The target was a YrhB domain-containing protein from Pseudomonadota.

Target sequence, possibly a single domain: MSIDQLQAEQKAREYINSIASFEGEYELVSSRIREESDGWYFSYQSAEFLWAGDFNKSLVGNWPIFVSLDGLCIGPRRPGMPFVNP

Starting minibinder: QDAYEQLIQLMKKKAKSLDPEEVVEQYLEYLEIMLEVIDKNGFTDKELKKAVKELKKEFAKKEKEIKKRKKAAKKKKKKKQ

Modelled complex:
């Protein structure tokens, strides 16, 4: 039973909210959603970095949140395709 | 120059545990997102935007070098057989 992208996004948002701490909140980067044959990849960042430009709050080394087609596998995962910038 | 060096230091600090190829992938993604943040927030700091674009070029170049070295290493291993 497959879910749709809106459902997958909601699951990814729930995941990043669950790992957020008193240090700050996380937010999905709406421009960096990748749909693959096995599911979706949702990049996320510090909300303060995305909305207010606070570079000290920015994240590096955080893989996107993967959500499988059936919505049962959720978590950080390195995409199979690199971010190629010609 | 200060913006470039500060950015390098920040990126090194945040990506300590990744291997070199993962570092390049993470930096390229991060720099793309940073350009979006700069544009969205209306930052007019031309030195910062220039520094981010220069870093993207450097990491794209590094990605090509890593792939070339991997390809060359595979050829060397084949010839030894």
């Amino acid at each position: 039973m497959s879910i749709d992208q809106l459902q997958a996004e909601q699951k990814a948002r729930e995941y990043i909210n669950s790992i957020a701490s008193f240090e700050g909140e996380y937010e999905l980067v709406s421009s960096r959603i990748r749909e693959e044959s096995d599911g979706w990849y949702f990049s996320y960042q510090s909300a303060e970095f995305l909305w207010a430009g606070d570079f000290n709050k920015s994240l590096v080394g955080n893989w996107p949140i993967f959500v499988s087609l059936d919505g049962l596998c959720i978590g950080p995962r390195r995409p199979g395709m690199p971010f190629v910038n010609p | 120059q200060d913006a470039y060096e500060q950015l390098i230091q920040l990126m090194k600090k945040k990506a300590k545990s990744l291997d070199p190829e993962e570092v390049v992938e993470q930096y390229l993604e991060y720099l793309e997102i940073m350009l979006e943040v700069i544009d969205k927030n209306g930052f007019t700091d031309k030195e910062l935007k220039k520094a981010v674009k220069e870093l993207k070029k450097e990491f794209a170049k590094k990605e090509k070098e890593i792939k070339k070295r991997k390809k060359a290493a595979k050829k060397k291993k084949k010839k030894k057989q």

All structures and binding outcomes here were computed, and none was measured.

## Trial 1: Tyr30Phe, Asn41His

The starting design was the first reference, meaning the best design so far; edits were carried forward only if they improved on it. On binder helix 2, Tyr30 lay against target Phe49, Ser58, Leu59 and Val60 and hydrogen-bonded to Ser58, while Asn41 grazed target Leu50 through Gly53. Judged against the reference, the variant's predicted hold was neither firmer nor looser. Phe30 lost the hydrogen bond and Leu59, while His41 bonded to the backbone of target Leu50 and Trp51, possibly compensating.

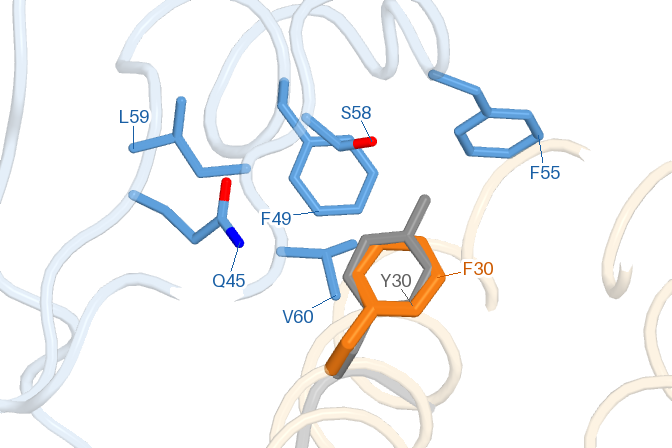
Tyr30Phe, with the old side chain gray, the new one orange, and target residues including Phe49 and Ser58 blue. Dashes in these pictures mark polar contacts in a single prediction; the text follows the consensus of the predictions, so the two can differ.

## Trial 2: Glu22Val, Leu48Asp

Binder Glu22, on helix 2, touched target Trp63 and formed a salt bridge with Arg78; Leu48, on helix 3, met target Phe55. The binding prediction was a loss. Val22 kept both neighbors without the bridge, Asp48 left Phe55, and binder Lys14 lost its contacts. Removing a charge pair and placing a carboxylate near an aromatic ring could each have contributed.

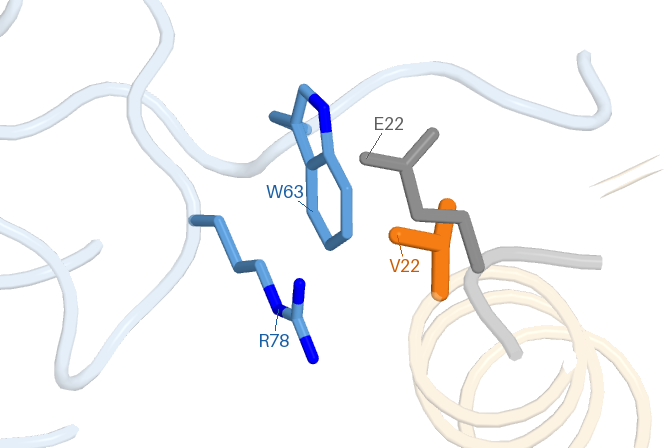
Glu22Val with target Trp63 and Arg78.

## Trial 3: Glu29Asp, Glu63Val

Binder Glu29, on helix 2, paired with target Arg32 and hydrogen-bonded to Ser43; Glu63, on helix 3, had no lasting contact. The edits appeared to impair predicted binding. No reliable pose emerged, though the shorter aspartate may have fallen short of its partners.

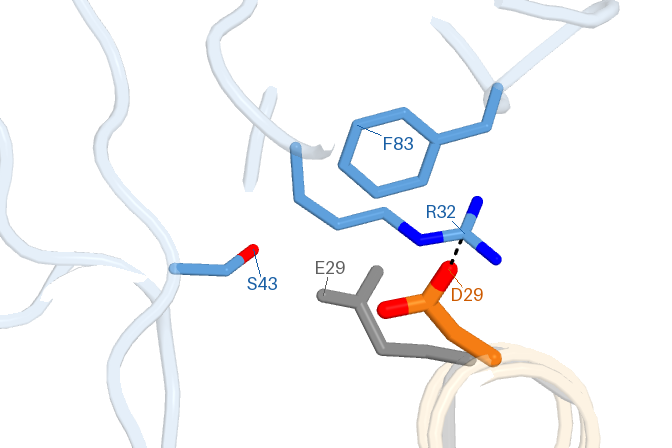
Glu29Asp with target Arg32, Ser43 and Phe83.

## Trial 4: Lys14Arg, Val37Pro

Binder Lys14, on helix 1, bonded to the target's Ser58 backbone and touched Val60; Val37, on helix 2, rested on target Phe49 and Leu50. The change hurt predicted binding badly, leaving the pose uncertain. Proline lacks a backbone hydrogen-bond donor and may have distorted the helix.

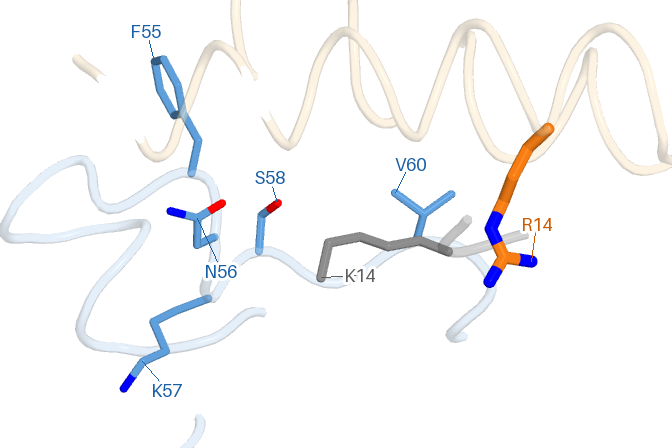
Lys14Arg laid onto the reference pose, near target Ser58 and Val60.

## Trial 5: Leu10Ile, Asn41Tyr

Binder Leu10, on helix 1, brushed target Phe55, and Asn41 skimmed target Leu50 through Gly53. The variant's modelled hold was looser than the reference's. Without a dependable pose, contacts could not explain why.

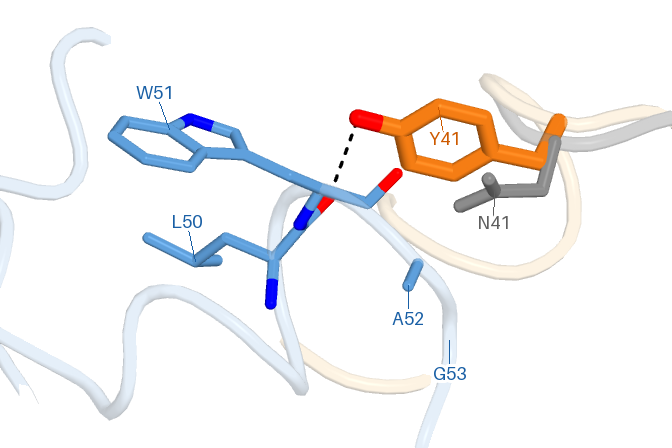
Asn41Tyr with target Leu50, Trp51, Ala52 and Gly53.

## Trial 6: Ile33Met, Val37Thr, Phe43Val

On binder helix 2, Ile33 met target Val29, Arg32 and Gln45, and Val37 met target Phe49 and Leu50. The binder's loop residue Phe43 touched target Gly53 and Phe55. The computed binding call was a loss. The binder could not be placed reliably; a polar threonine and a smaller loop residue may have weakened hydrophobic packing.

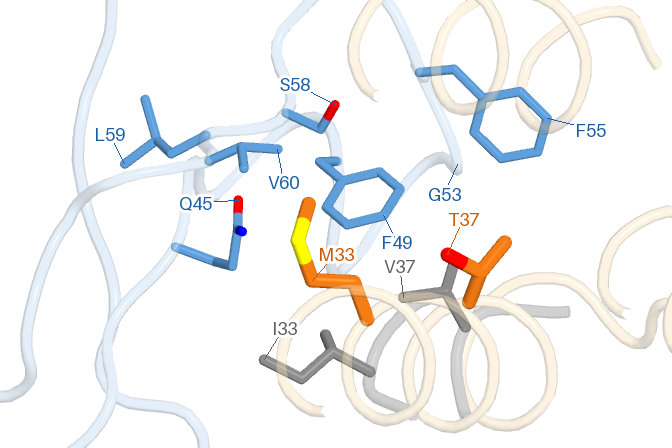
Ile33Met and Val37Thr laid onto the reference pose, near target Gln45 and Phe49.

## Trial 7: Leu18Val, Glu21Arg, Glu36Lys

Binder loop residue Leu18 grazed target Gly61; on helix 2, Glu21 grazed target Arg78 and Glu36 hydrogen-bonded to target Ser31. The edits appeared to impair modelled binding. The pose was unresolved, but both charge reversals lay near target arginines, suggesting repulsion.

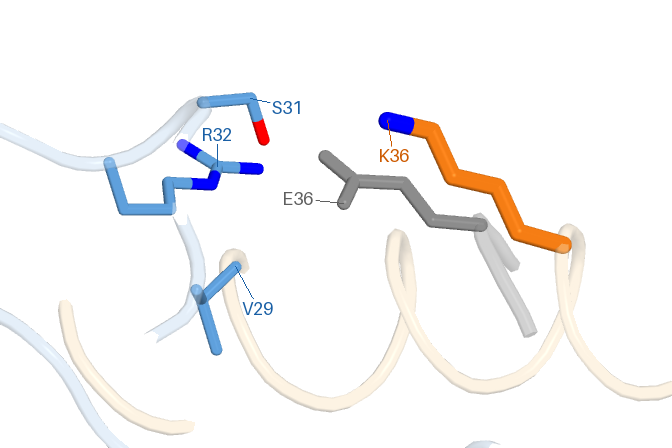
Glu36Lys with target Val29, Ser31 and Arg32.

## Trial 8: Lys14Thr, Val37Phe

Binder Lys14 engaged target Ser58 and Val60, and Val37 sat against target Phe49 and Leu50. The change was predicted to hurt binding severely. No trustworthy pose resulted; threonine may have lacked lysine's reach, or phenylalanine may have crowded a site suited to valine.

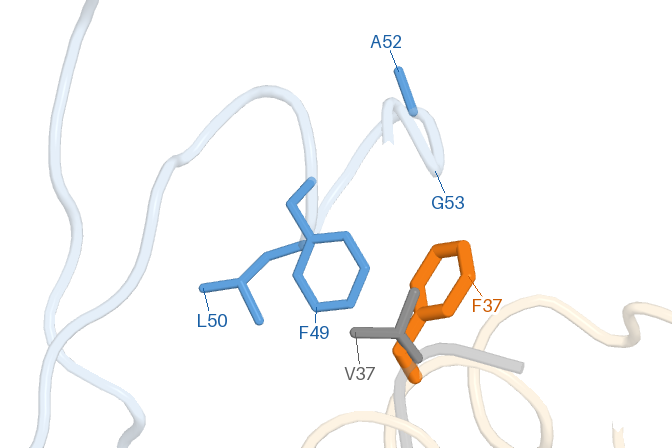
Val37Phe with target Phe49 and Leu50.

## Trial 9: Ala15Gly, Glu22His, Glu32Ser

Binder Ala15 (helix 1) and Glu32 (helix 2) lightly touched target Val60 and Arg32, respectively, while Glu22 engaged target Trp63 and Arg78. Against the reference, the predicted hold was looser. With the pose uncertain, lost negative charge and glycine's poor helix propensity were only plausible causes.

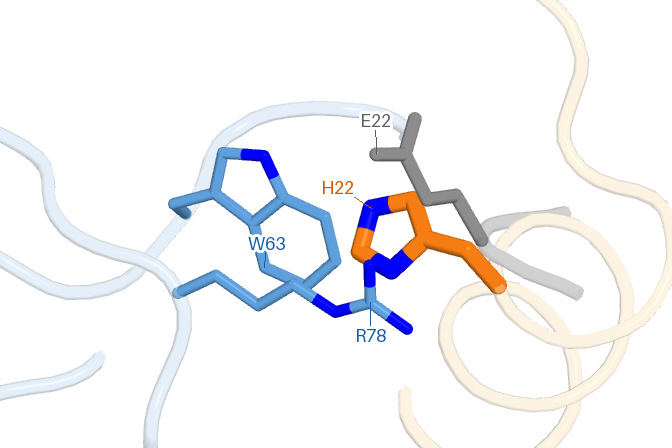
Glu22His laid onto the reference pose, with target Trp63 and Arg78.

## Trial 10: Lys13Arg, Val23Gln

Neither binder Lys13, on helix 1, nor Val23, on helix 2, consistently touched the target. The binding prediction was a gain, and both edits entered the reference. The new residues made no lasting contact either, although binder Ala15 settled against target Val60. The effect was presumably indirect and could not be assigned to either edit.

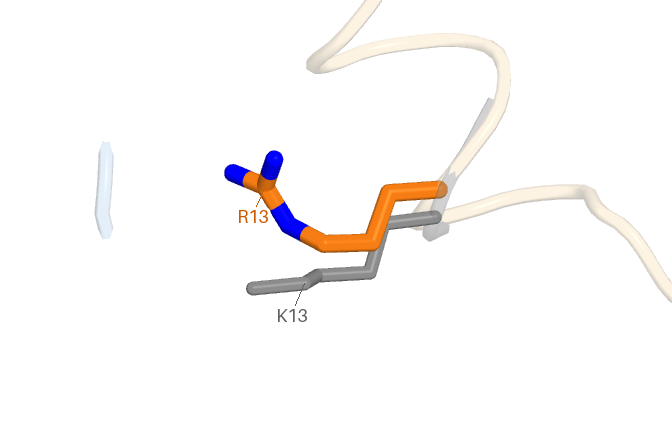
Lys13Arg, with no target residue close enough to draw.

## Trial 11: Leu10Ile, Glu22Arg

Binder Leu10 brushed target Phe55 and Ser58, while Glu22 touched target Trp63 and paired with Arg78. The edits appeared to impair computed binding. Ile10 grazed only Phe55, and Arg22 kept Trp63 but lost the salt bridge, a likely cost. Binder Ala15 and Glu25 also slipped off target Val60 and Trp63, respectively.

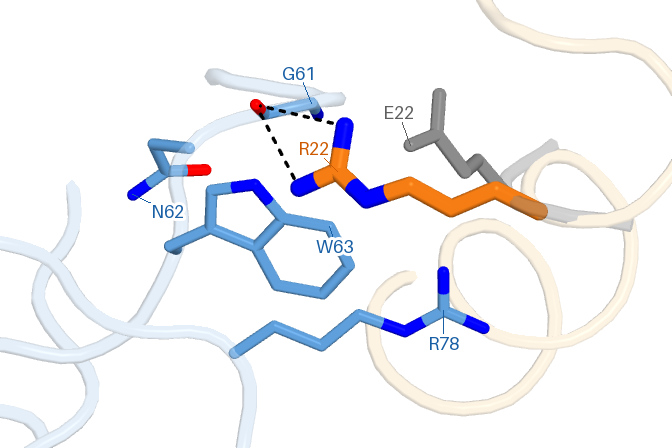
Glu22Arg with target Trp63 and Arg78.

## Trial 12: Tyr30Phe, Met34Ser

Binder Tyr30 still hydrogen-bonded to target Ser58 amid Phe49, Leu59 and Val60; Met34, one turn along, covered target Phe49 and Phe55. The change helped predicted binding, and both edits were kept. Phe30 gave up the hydrogen bond and Leu59 but reached Phe55, while Ser34 touched only Phe55. Binder Leu7, Leu10 and Ile38 also closed onto that ring. Since Tyr30Phe had brought no gain alongside Asn41His, the smaller serine may have made room for this repacking.

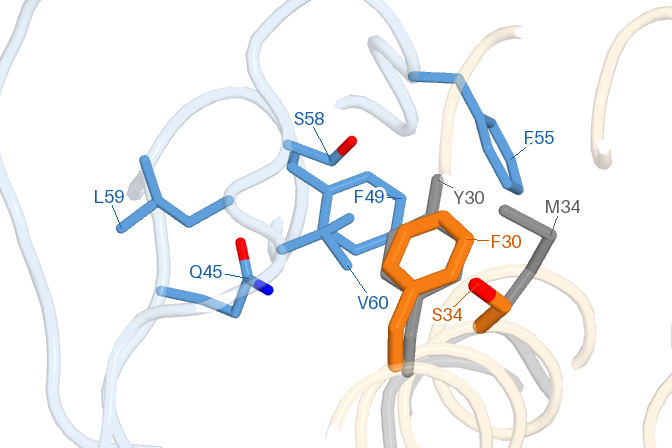
Tyr30Phe and Met34Ser with target Phe49, Phe55 and Val60.

## Trial 13: Glu25Leu, Glu32Leu, Asn41Asp

On binder helix 2, Glu25 touched target Trp63 and paired with Arg78, Glu32 leaned on target Arg32, and Asn41 skimmed target Leu50 through Gly53. Judged against the reference, the modelled hold was far looser. The pose shifted: Leu25 met target Pro79, Leu32 stayed on Arg32, and Asp41 disengaged. Binder Leu10 and Lys14 lost contacts, while binder Glu63 paired with target Arg34 but approached the like-charged target Glu36. Losing acids beside the arginines may have unseated the binder.

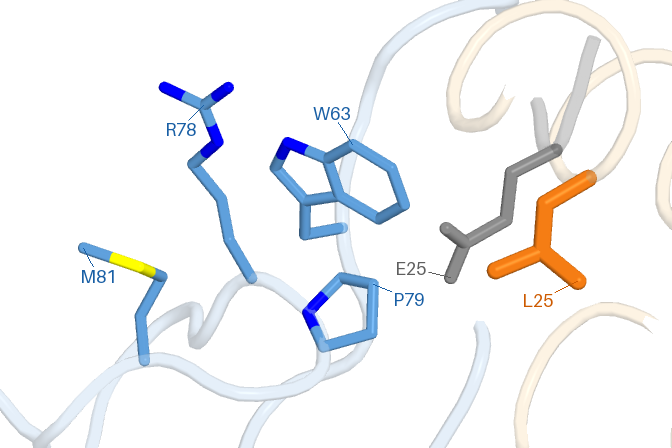
Glu25Leu with target Trp63, Arg78 and Pro79.

## Trial 14: Glu32Asp, Ile33Leu, Phe43Leu

Binder Glu32 touched target Arg32, Ile33 met target Val29, Arg32 and Gln45, and Phe43 rested on target Gly53. The computed binding call was a gain, and all three edits were carried forward. Asp32 formed a salt bridge with Arg32 and touched target Val84; Leu33 exchanged Arg32 for target Phe49 and Leu50; Leu43 only grazed Gly53. Arg32 also gained binder Glu36 as a partner while losing Glu29. Better charge pairing and hydrophobic fit may both have contributed.

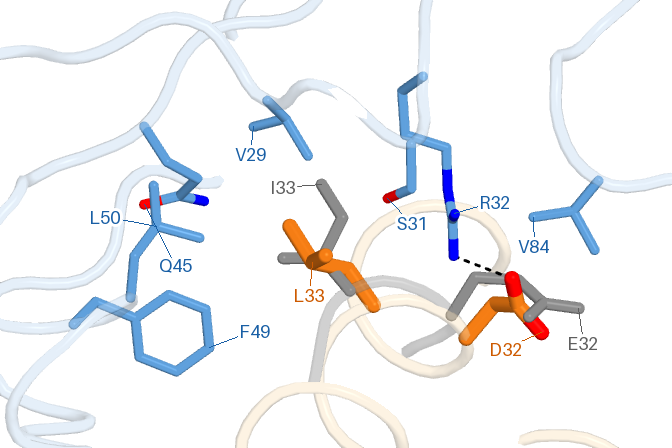
Ile33Leu and Glu32Asp with target Arg32, Phe49, Leu50 and Val84.

## Trial 15: Glu21Asp, Glu22Arg, Lys70Gln

Binder Glu21 and Glu22 now both paired with target Arg78; Lys70, on helix 3, made no lasting contact. The edits appeared to impair predicted binding greatly. Asp21 lost contact, Gln70 gained none, and Arg22 put positive charge beside Arg78, probably turning attraction into repulsion.

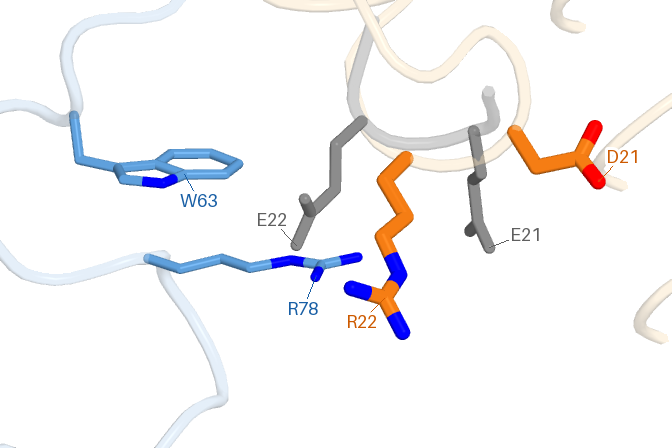
Glu22Arg and Glu21Asp with target Trp63 and Arg78.

## Trial 16: Leu7His, Phe30Val, Asn41Met

Binder Leu7, on helix 1, touched target Phe55, and Phe30 met target Phe49, Phe55, Ser58 and Val60. Binder Asn41 now bonded to the backbone of target Leu50 and Ala52. The change hurt modelled binding severely. No reliable pose remained, perhaps because packing around Phe55 thinned and methionine could not replace asparagine's hydrogen bonds.

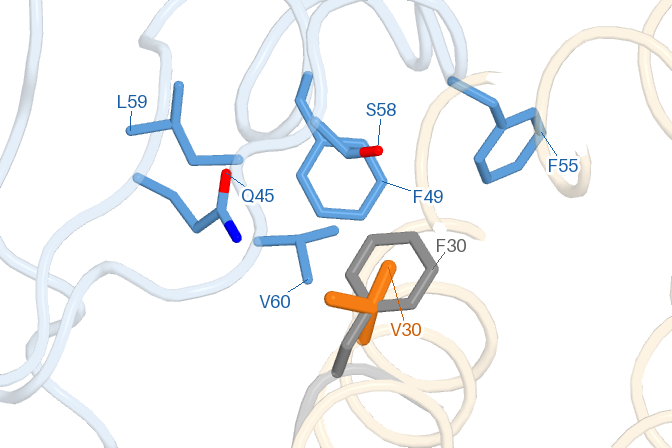
Phe30Val with target Phe49, Phe55 and Val60.

## Trial 17: Leu7Phe, Leu18Ile, Glu22Met

Binder Leu7 and Leu18 lay against target Phe55 and Gly61, respectively, and Glu22 engaged target Trp63 and Arg78. The variant's predicted hold was far looser than the reference's. Phe7 kept Phe55, Ile18 lost Gly61, and Met22 touched both neighbors without a salt bridge. Binder Lys14 and Ala15 also lost contacts, suggesting that disturbed packing compounded the missing charge.

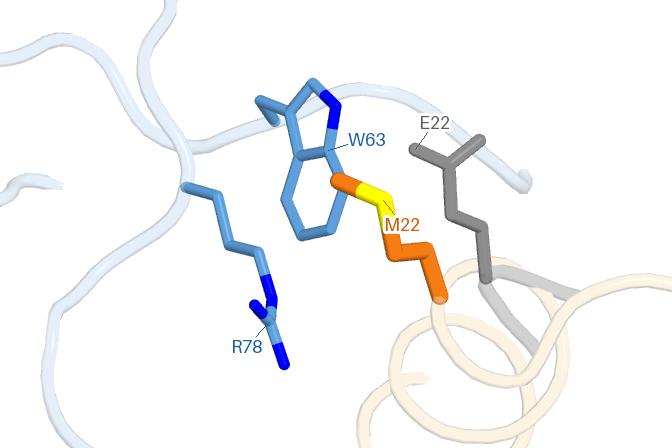
Glu22Met with target Trp63 and Arg78.

## The final design and what the predictions favored

The best design came from trial 14 and was predicted to bind far better than the start, with a confidently modelled interface. It carried Lys13Arg, Val23Gln, Tyr30Phe, Glu32Asp, Ile33Leu, Met34Ser and Phe43Leu.

Final sequence: QDAYEQLIQLMKRKAKSLDPEEQVEQYLEFLDLSLEVIDKNGLTDKELKKAVKELKKEFAKKEKEIKKRKKAAKKKKKKKQ

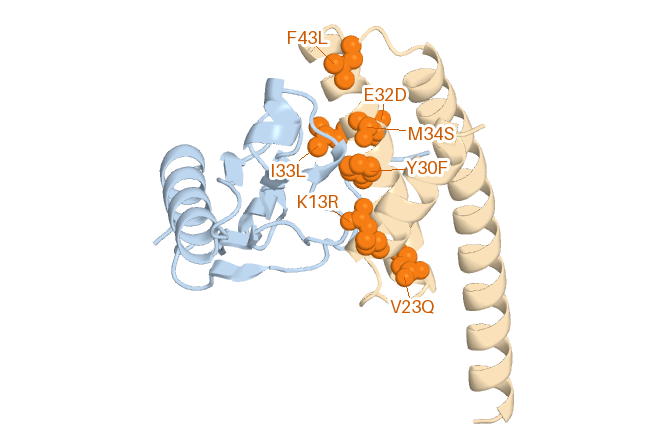
The final complex, with the target pale blue, the binder pale orange, and side chains that differ from the start as orange spheres.

No edit was tested alone, so preferences at single positions remained inferences. The predictions favored hydrophobic cover for target Phe49, Leu50 and Phe55: an aromatic ring at binder position 30, aliphatic side chains at 7, 10, 33, 37, 38 and 48, and a small residue at 34. They also favored acids at binder positions 21, 22 and 25 facing target Arg78, and at 32 and 36 facing target Arg32. Binder Lys14, Gln26 and Asn41 supplied hydrogen bonds to the target's backbone.

The predictions disfavored neutralizing or reversing those acids; every variant that replaced Glu22 fared worse. Other binder changes to avoid, on this evidence, were replacing Lys14, shrinking Phe30 to valine, and putting proline, threonine or phenylalanine in place of the compact, nonpolar Val37.